User: My target is a putative ribosomally synthesized peptide with a nif11-like leader, from Prolixibacteraceae, possibly just one domain: MAINDAMKFIRESQKDYELRKQVNQCTPDDLFEKLKALGYEFDQSEFEESINMMHVKCQFEEQANQLMQTDMWFKMLLS

My starting nanobody is: QVQLVETGGGLVQAGGSLRLSCATSGFTLRLYISGWYRQAPGKERELVASIVAKPYTNYADSVKGRFTISRDNAKNTISLEMNSLKPDDTAVYYCNIGQPFDPGENNWGQGTQVTVSS

This is the structural model for those sequences.
Amino acid sequence: MAINDAMKFIRESQKDYELRKQVNQCTPDDLFEKLKALGYEFDQSEFEESINMMHVKCQFEEQANQLMQTDMWFKMLLS
Amino acid sequence: QVQLVETGGGLVQAGGSLRLSCATSGFTLRLYISGWYRQAPGKERELVASIVAKPYTNYADSVKGRFTISRDNAKNTISLEMNSLKPDDTAVYYCNIGQPFDPGENNWGQGTQVTVSS
Repeated sequence: MAINDAMKFIRESQKDYELRKQVNQCTPDDLFEKLKALGYEFDQSEFEESINMMHVKCQFEEQANQLMQTDMWFKMLLS
Repeated sequence: QVQLVETGGGLVQAGGSLRLSCATSGFTLRLYISGWYRQAPGKERELVASIVAKPYTNYADSVKGRFTISRDNAKNTISLEMNSLKPDDTAVYYCNIGQPFDPGENNWGQGTQVTVSS
């Protein structure tokens, strides 16, 4: 569930404003528990690895920019 | 109501220091990209410094080593410490916040004047 769930979360959060709104309500302490309840089970290191793996596969600047925004957003959620 | 209020500007001699402060309200500051921009007469507004989360900061080349951005999420405050000021730093300084995925939701303060004399 680990890397696959992280990559799924990254793709869906880029497209789904309502998902991002729900996740924005989390505190850093309850973030991963809330994500699990939404169907995404992964830890911080699995998220970071997923970003790196997906970045290597980007063919276009816009794809890379979206990943950078998602990575920044997730760092904010943990801050 | 979302509000951004800059303070701390003024007149200072070259080599001096100023600390700008931006008081924010009406949103959760933690979830925003926060920054300081400046605009001198006849020039385009330019990024001075931005912060996503500590330690993820970015600075214009012209201010690196002299300016420091910081953010206090509990106090809803964004700060810019400016040291070794030069006449070229003279500008109106603006506080800004925006969200990663929604660039059209940027919020700006009214600005504070910084004037550095020779």

Where is the site?

Expert: It is mostly helical, centered on the target's Gln69 to Ser79, with Arg20, Asn24 and Cys26 alongside. Numbering is sequential along each chain, without an antibody scheme. All structures and binding effects here are computed, not measured.

User: What does Phe101Gln do to the nanobody?

Expert: Predicted affinity falls. Phe101 in CDR3 rests against the target's Arg20, Gln69, Thr70 and Trp73. Polar glutamine probably fills that hollow less well, though the variant has no reliable pose to inspect.

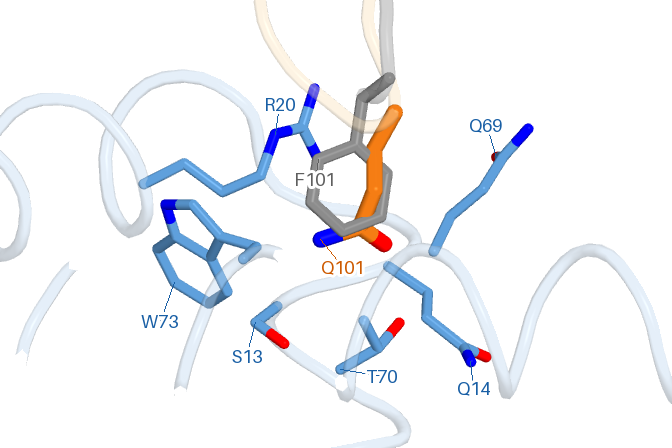
Phe101Gln near target Arg20, Gln69 and Trp73, with the old side chain gray, the new one orange and target residues blue. In every panel, a dashed line is a polar contact in that particular model; a bond that most other predictions lack is treated as absent in the text.

User: What about Arg30Glu with Ala53Thr?

Expert: This variant ranks lower than the start. Arg30 in CDR1 hydrogen-bonds to the backbone of target Cys26, Met76 and Leu77, while Ala53 in CDR2 only grazes the target. Glutamate cannot donate those bonds, a plausible cause, but the pose is uncertain and both mutations could contribute.

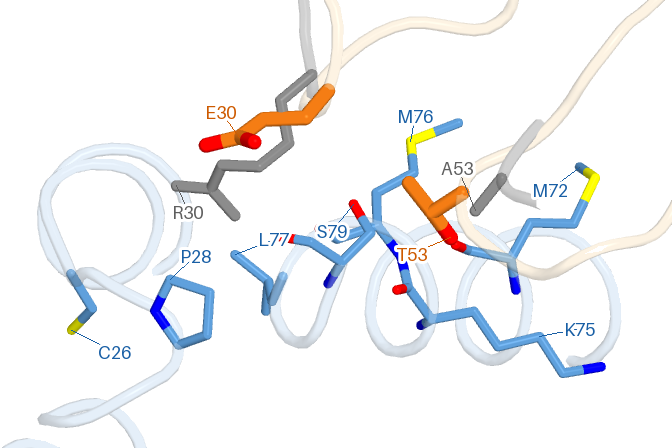
Arg30Glu and Ala53Thr, overlaid on the earlier pose, near target Cys26, Met76 and Leu77.

User: And Val52Tyr?

Expert: It is predicted to boost binding and becomes the running best. Valine in CDR2 touches target Met72 and Met76; tyrosine keeps both and reaches Lys75, its ring probably covering more nonpolar surface. The nanobody's Asp102 also gains a salt bridge to target Arg20.

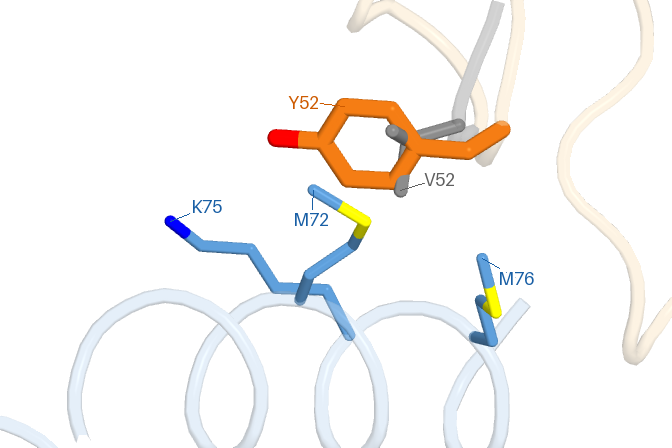
Val52Tyr beside target Met72, Lys75 and Met76.

User: How does Leu31Asn with Tyr56His compare?

Expert: It is far inferior to the running best by the score. Leu31 in CDR1 lies against target Asn24 and Met76, and Tyr56 in CDR2 against Lys75. Both replacements offer less hydrophobic surface, which may matter, but no dependable pose emerges.

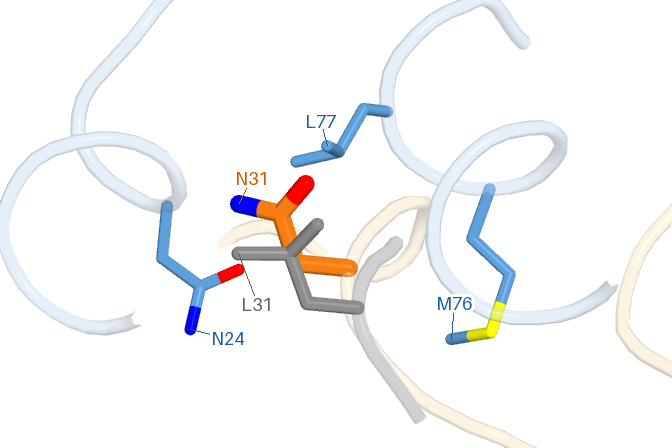
Leu31Asn near target Asn24, Met76 and Leu77.

User: What happens with Leu31Tyr and Ile33Met?

Expert: Predicted affinity falls sharply. Ile33 in CDR1 meets target Met72 and Met76, sharing the latter with Leu31. Longer side chains might crowd this patch, although the binding arrangement is unresolved.

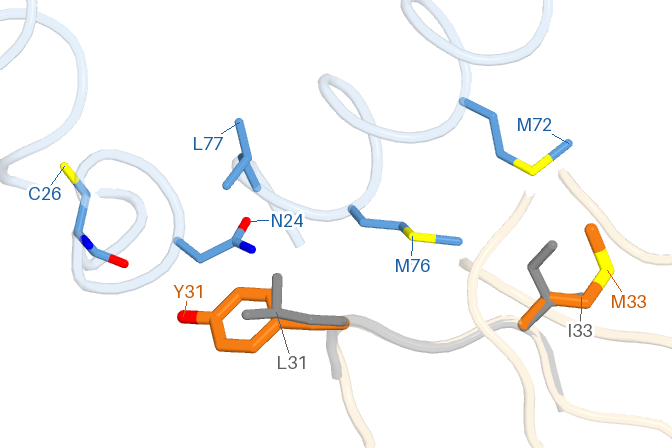
Leu31Tyr and Ile33Met, overlaid on the earlier pose, near target Asn24, Met72 and Met76.

User: And Tyr52Val together with Pro55Asp?

Expert: The pair ranks lower, with no trustworthy pose. Returning to valine presumably gives up tyrosine's reach to target Lys75. Pro55 has no lasting target contact, but replacing it could loosen CDR2.

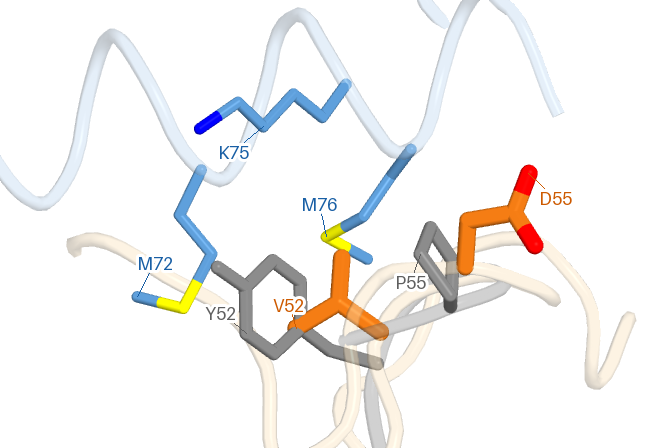
Tyr52Val and Pro55Asp, with target Met72, Lys75 and Met76.

User: What about Tyr32Lys with Ala53Val?

Expert: That is predicted to diminish binding greatly. Tyr32 in CDR1 only brushes target Met76, and Ala53 skims Lys75, Met76 and Ser79. Such light contacts don't explain the drop, and the variant cannot be placed reliably.

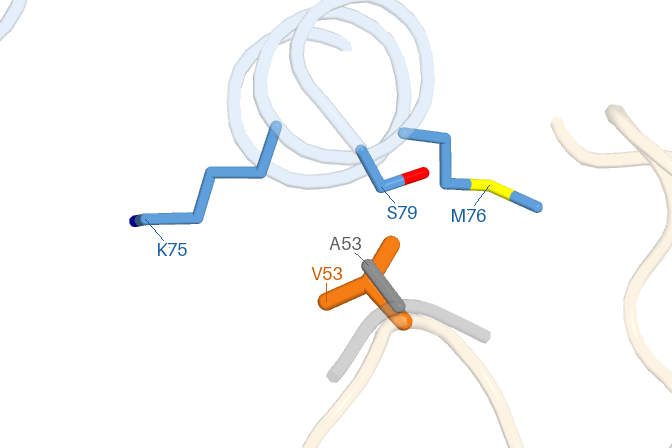
Ala53Val near target Lys75, Met76 and Ser79.

User: How do Phe101Met and Asp102Glu fare?

Expert: Predicted affinity rises, and both join Tyr52 in the running best. Methionine keeps phenylalanine's contacts with target Gln14, Arg20, Gln69, Thr70 and Trp73. The longer glutamate retains the Arg20 salt bridge and reaches target Tyr17, while the nanobody's Ala53 settles against Met76. Flexibility and reach may both help, but this variant cannot separate them.

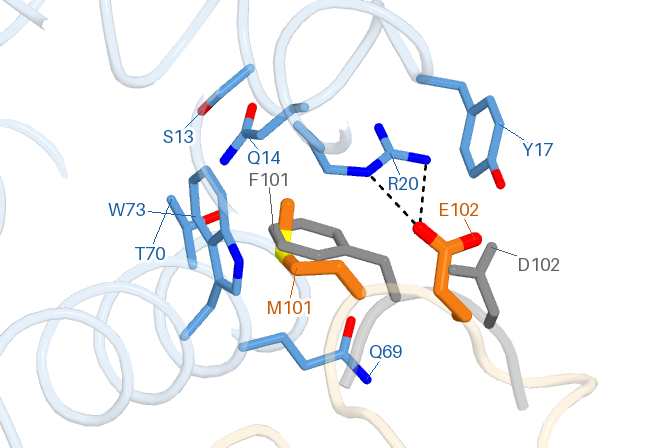
Phe101Met and Asp102Glu among target Tyr17, Arg20, Gln69 and Trp73.

User: And Pro100Leu with Glu102Gln?

Expert: This variant ranks far lower. Pro100 stiffens CDR3 and sits against target Gln69, Met72, Trp73 and Met76. Leucine removes that constraint, and neutral glutamine cannot form a salt bridge with Arg20. Either could be responsible, and the pose is too uncertain to tell.

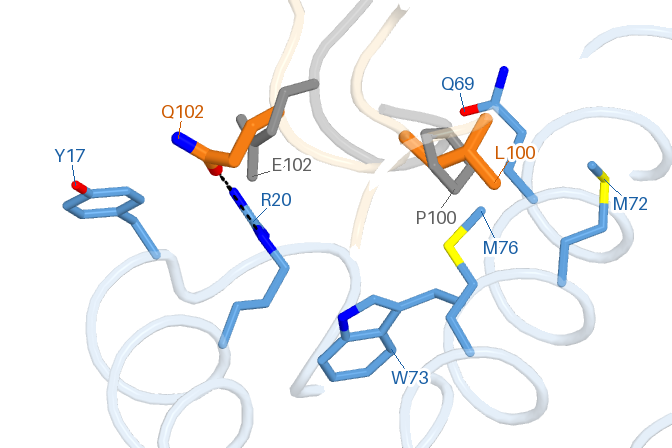
Pro100Leu and Glu102Gln near target Tyr17, Arg20 and Trp73.

User: What do Arg30Lys and Ile33Val do?

Expert: They are predicted to diminish binding. Lysine keeps the charge but loses arginine's hydrogen bonds to the backbone of target Met76 and Leu77. Valine makes only glancing contact with Met72 and Met76, and the nanobody's Leu31 and Ala53 slip off Met76.

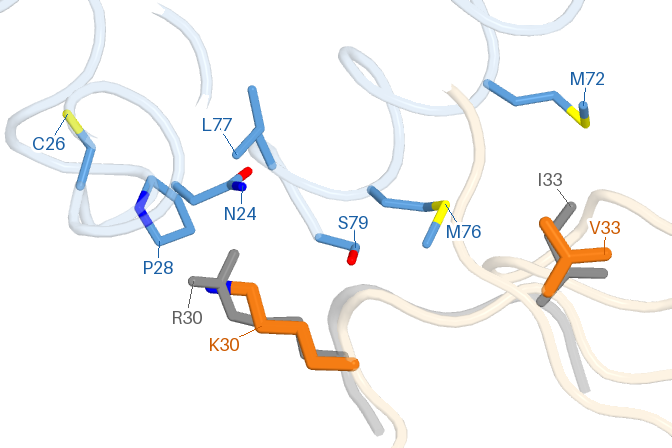
Arg30Lys and Ile33Val near target Met72, Met76 and Leu77.

User: And Ile33Val alone?

Expert: Predicted affinity is about unchanged, so the running best keeps isoleucine. Valine lets go of target Met72 but holds Met76. That points to Arg30Lys as the main cost in the previous pair, probably because lysine lacks arginine's broad array of hydrogen-bond donors.

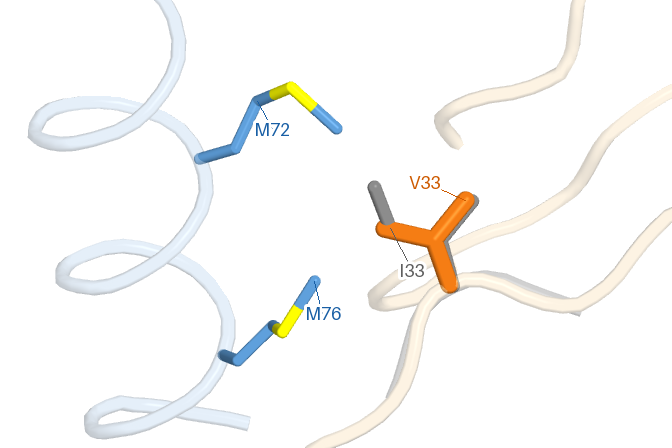
Ile33Val beside target Met72 and Met76.

User: What about Tyr56Leu?

Expert: It is inferior by the score. Leucine does not sustain tyrosine's contact with target Lys75, and the nanobody's Leu31 and Ala53 lose Met76. The effect seems to spread beyond the mutated residue.

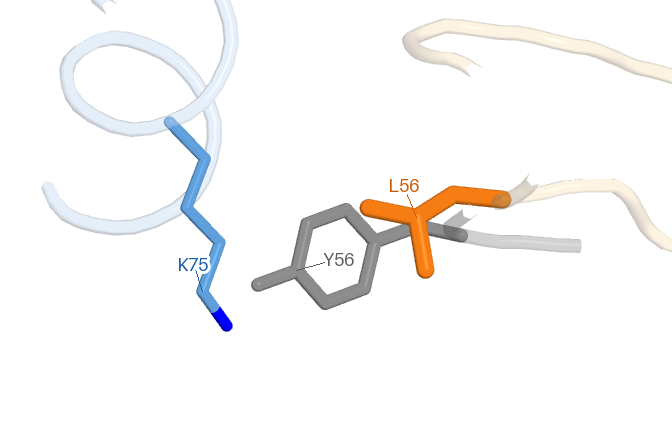
Tyr56Leu near target Lys75.

User: How does Leu31Phe fare?

Expert: Predicted affinity falls steeply, and no credible pose remains. Phenylalanine is hydrophobic too, so leucine's size and shape probably matter beside target Asn24 and Met76. That fits the earlier asparagine and tyrosine variants, though each carries a second mutation.

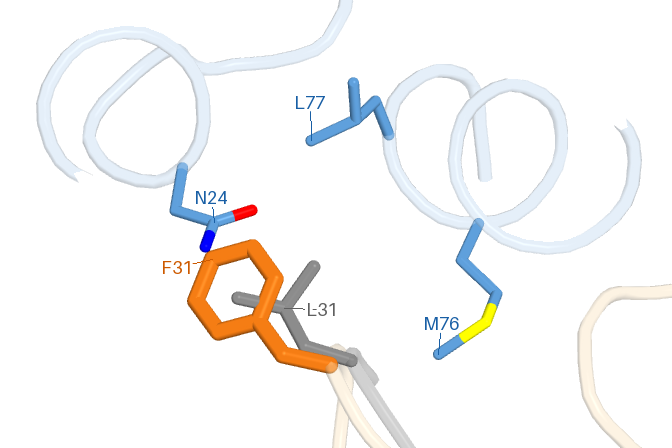
Leu31Phe near target Asn24, Met76 and Leu77.

User: And Tyr32Phe with Tyr52Asp?

Expert: The pair ranks far lower, without a settled pose. Tyr32Phe removes just a hydroxyl, whereas Tyr52Asp trades the ring covering target Met72, Lys75 and Met76 for a short, charged group. The latter is the likelier cause, though it is not isolated.

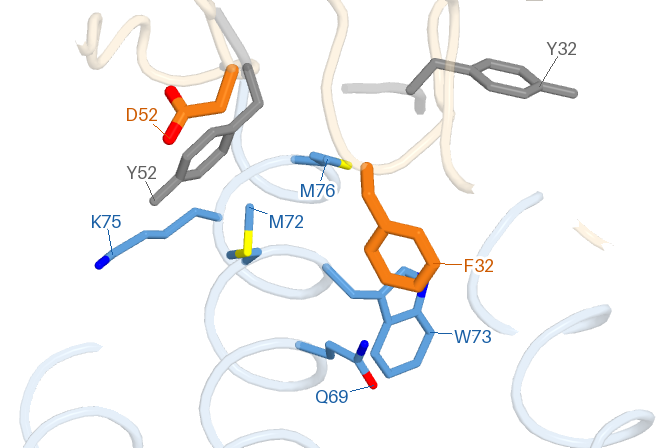
Tyr32Phe and Tyr52Asp, overlaid on the earlier pose, near target Met72, Lys75 and Met76.

User: What happens with Tyr56Ser and Gly98Tyr?

Expert: This variant is superior by the score, and both mutations enter the running best. Serine gives up target Lys75, and position 98 in CDR3 has no stable target contact before or after. The nanobody's Lys54 gains Ser79, but Leu31 and Ala53 lose Met76, and Pro100 loses Trp73. These contacts don't explain the gain; altered loop shapes might.

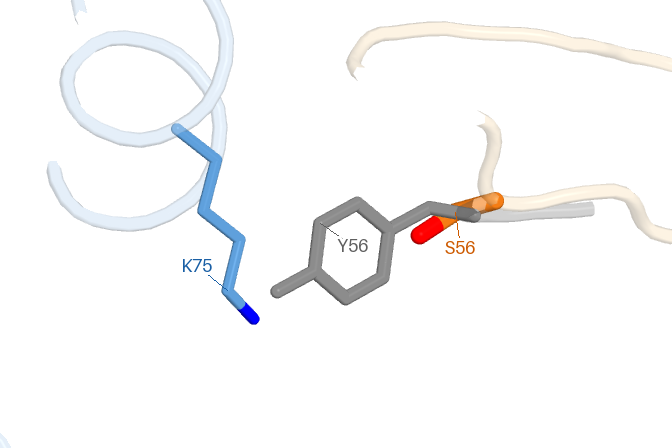
Tyr56Ser near target Lys75.

User: What about reversing an earlier mutation with Met101Phe?

Expert: It is predicted to diminish binding, so methionine stays. Phenylalanine touches the same target residues and adds a backbone hydrogen bond to Gln69, while the nanobody's Pro100 regains Trp73. However, Glu102 loses target Tyr17. Flexible methionine may let its neighbor sit better; extra contacts need not mean a better design.

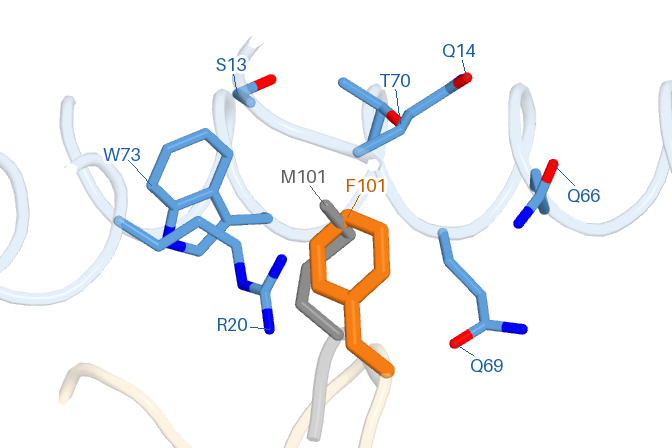
Met101Phe among target Gln14, Arg20, Gln69 and Trp73.

User: And Tyr32Gly with Pro100Ala?

Expert: Predicted affinity falls a long way. Glycine, like tyrosine, only grazes target Met76, while alanine keeps Gln69 and trades Met76 for Met72 and Trp73. The nanobody's Leu31 gains Met76 and Leu77, and Tyr98 hydrogen-bonds to Gln69, but Arg30 loses its Met76 backbone bond and Ser79 contact, and Ile33 loses Met72. Both mutations add backbone flexibility, which may unsettle the loops.

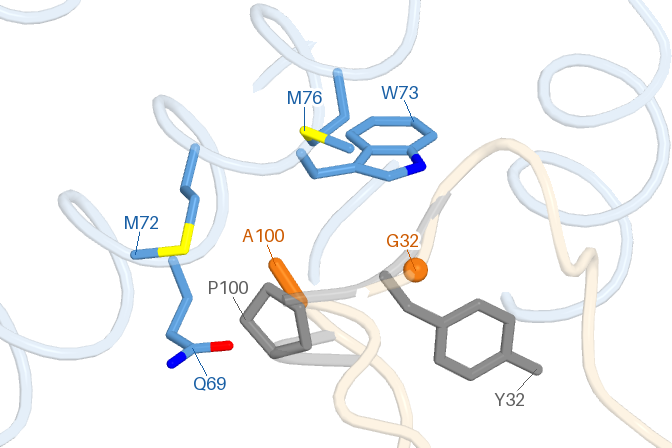
Pro100Ala and Tyr32Gly near target Gln69, Met72, Trp73 and Met76.

User: Which design is best overall?

Expert: The one carrying Val52Tyr, Tyr56Ser, Gly98Tyr, Phe101Met and Asp102Glu. It ranks far higher than the start, though its predicted interface is only moderately confident.

Its sequence is: QVQLVETGGGLVQAGGSLRLSCATSGFTLRLYISGWYRQAPGKERELVASIYAKPSTNYADSVKGRFTISRDNAKNTISLEMNSLKPDDTAVYYCNIYQPMEPGENNWGQGTQVTVSS

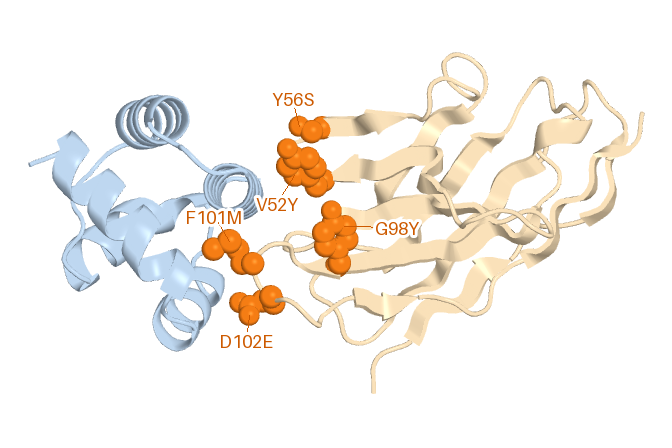
The final complex, with the target pale blue, the nanobody pale orange and side chains that differ from the start as orange spheres.

User: So what does this target want from a binder?

Expert: The predictions favor arginine at nanobody position 30, hydrogen-bonding to the backbone of target Cys26, Met76 and Leu77, with leucine at 31 beside Asn24. The target's Met72 and Met76 suit nonpolar cover from isoleucine or valine at 33 and a tyrosine ring at 52, which also reaches Lys75.

In CDR3, they favor proline at 100, methionine at 101 against target Gln69, Thr70 and Trp73, and glutamate at 102 for Arg20 and Tyr17. Ser56 and Tyr98 are supported only as a pair.

They disfavor phenylalanine at 31, leucine at 56 and glutamine at 101. With less certainty, since these mutations come in pairs, they also argue against replacing Arg30, Tyr32 or Pro100, shrinking Tyr52, or removing the charge at 102.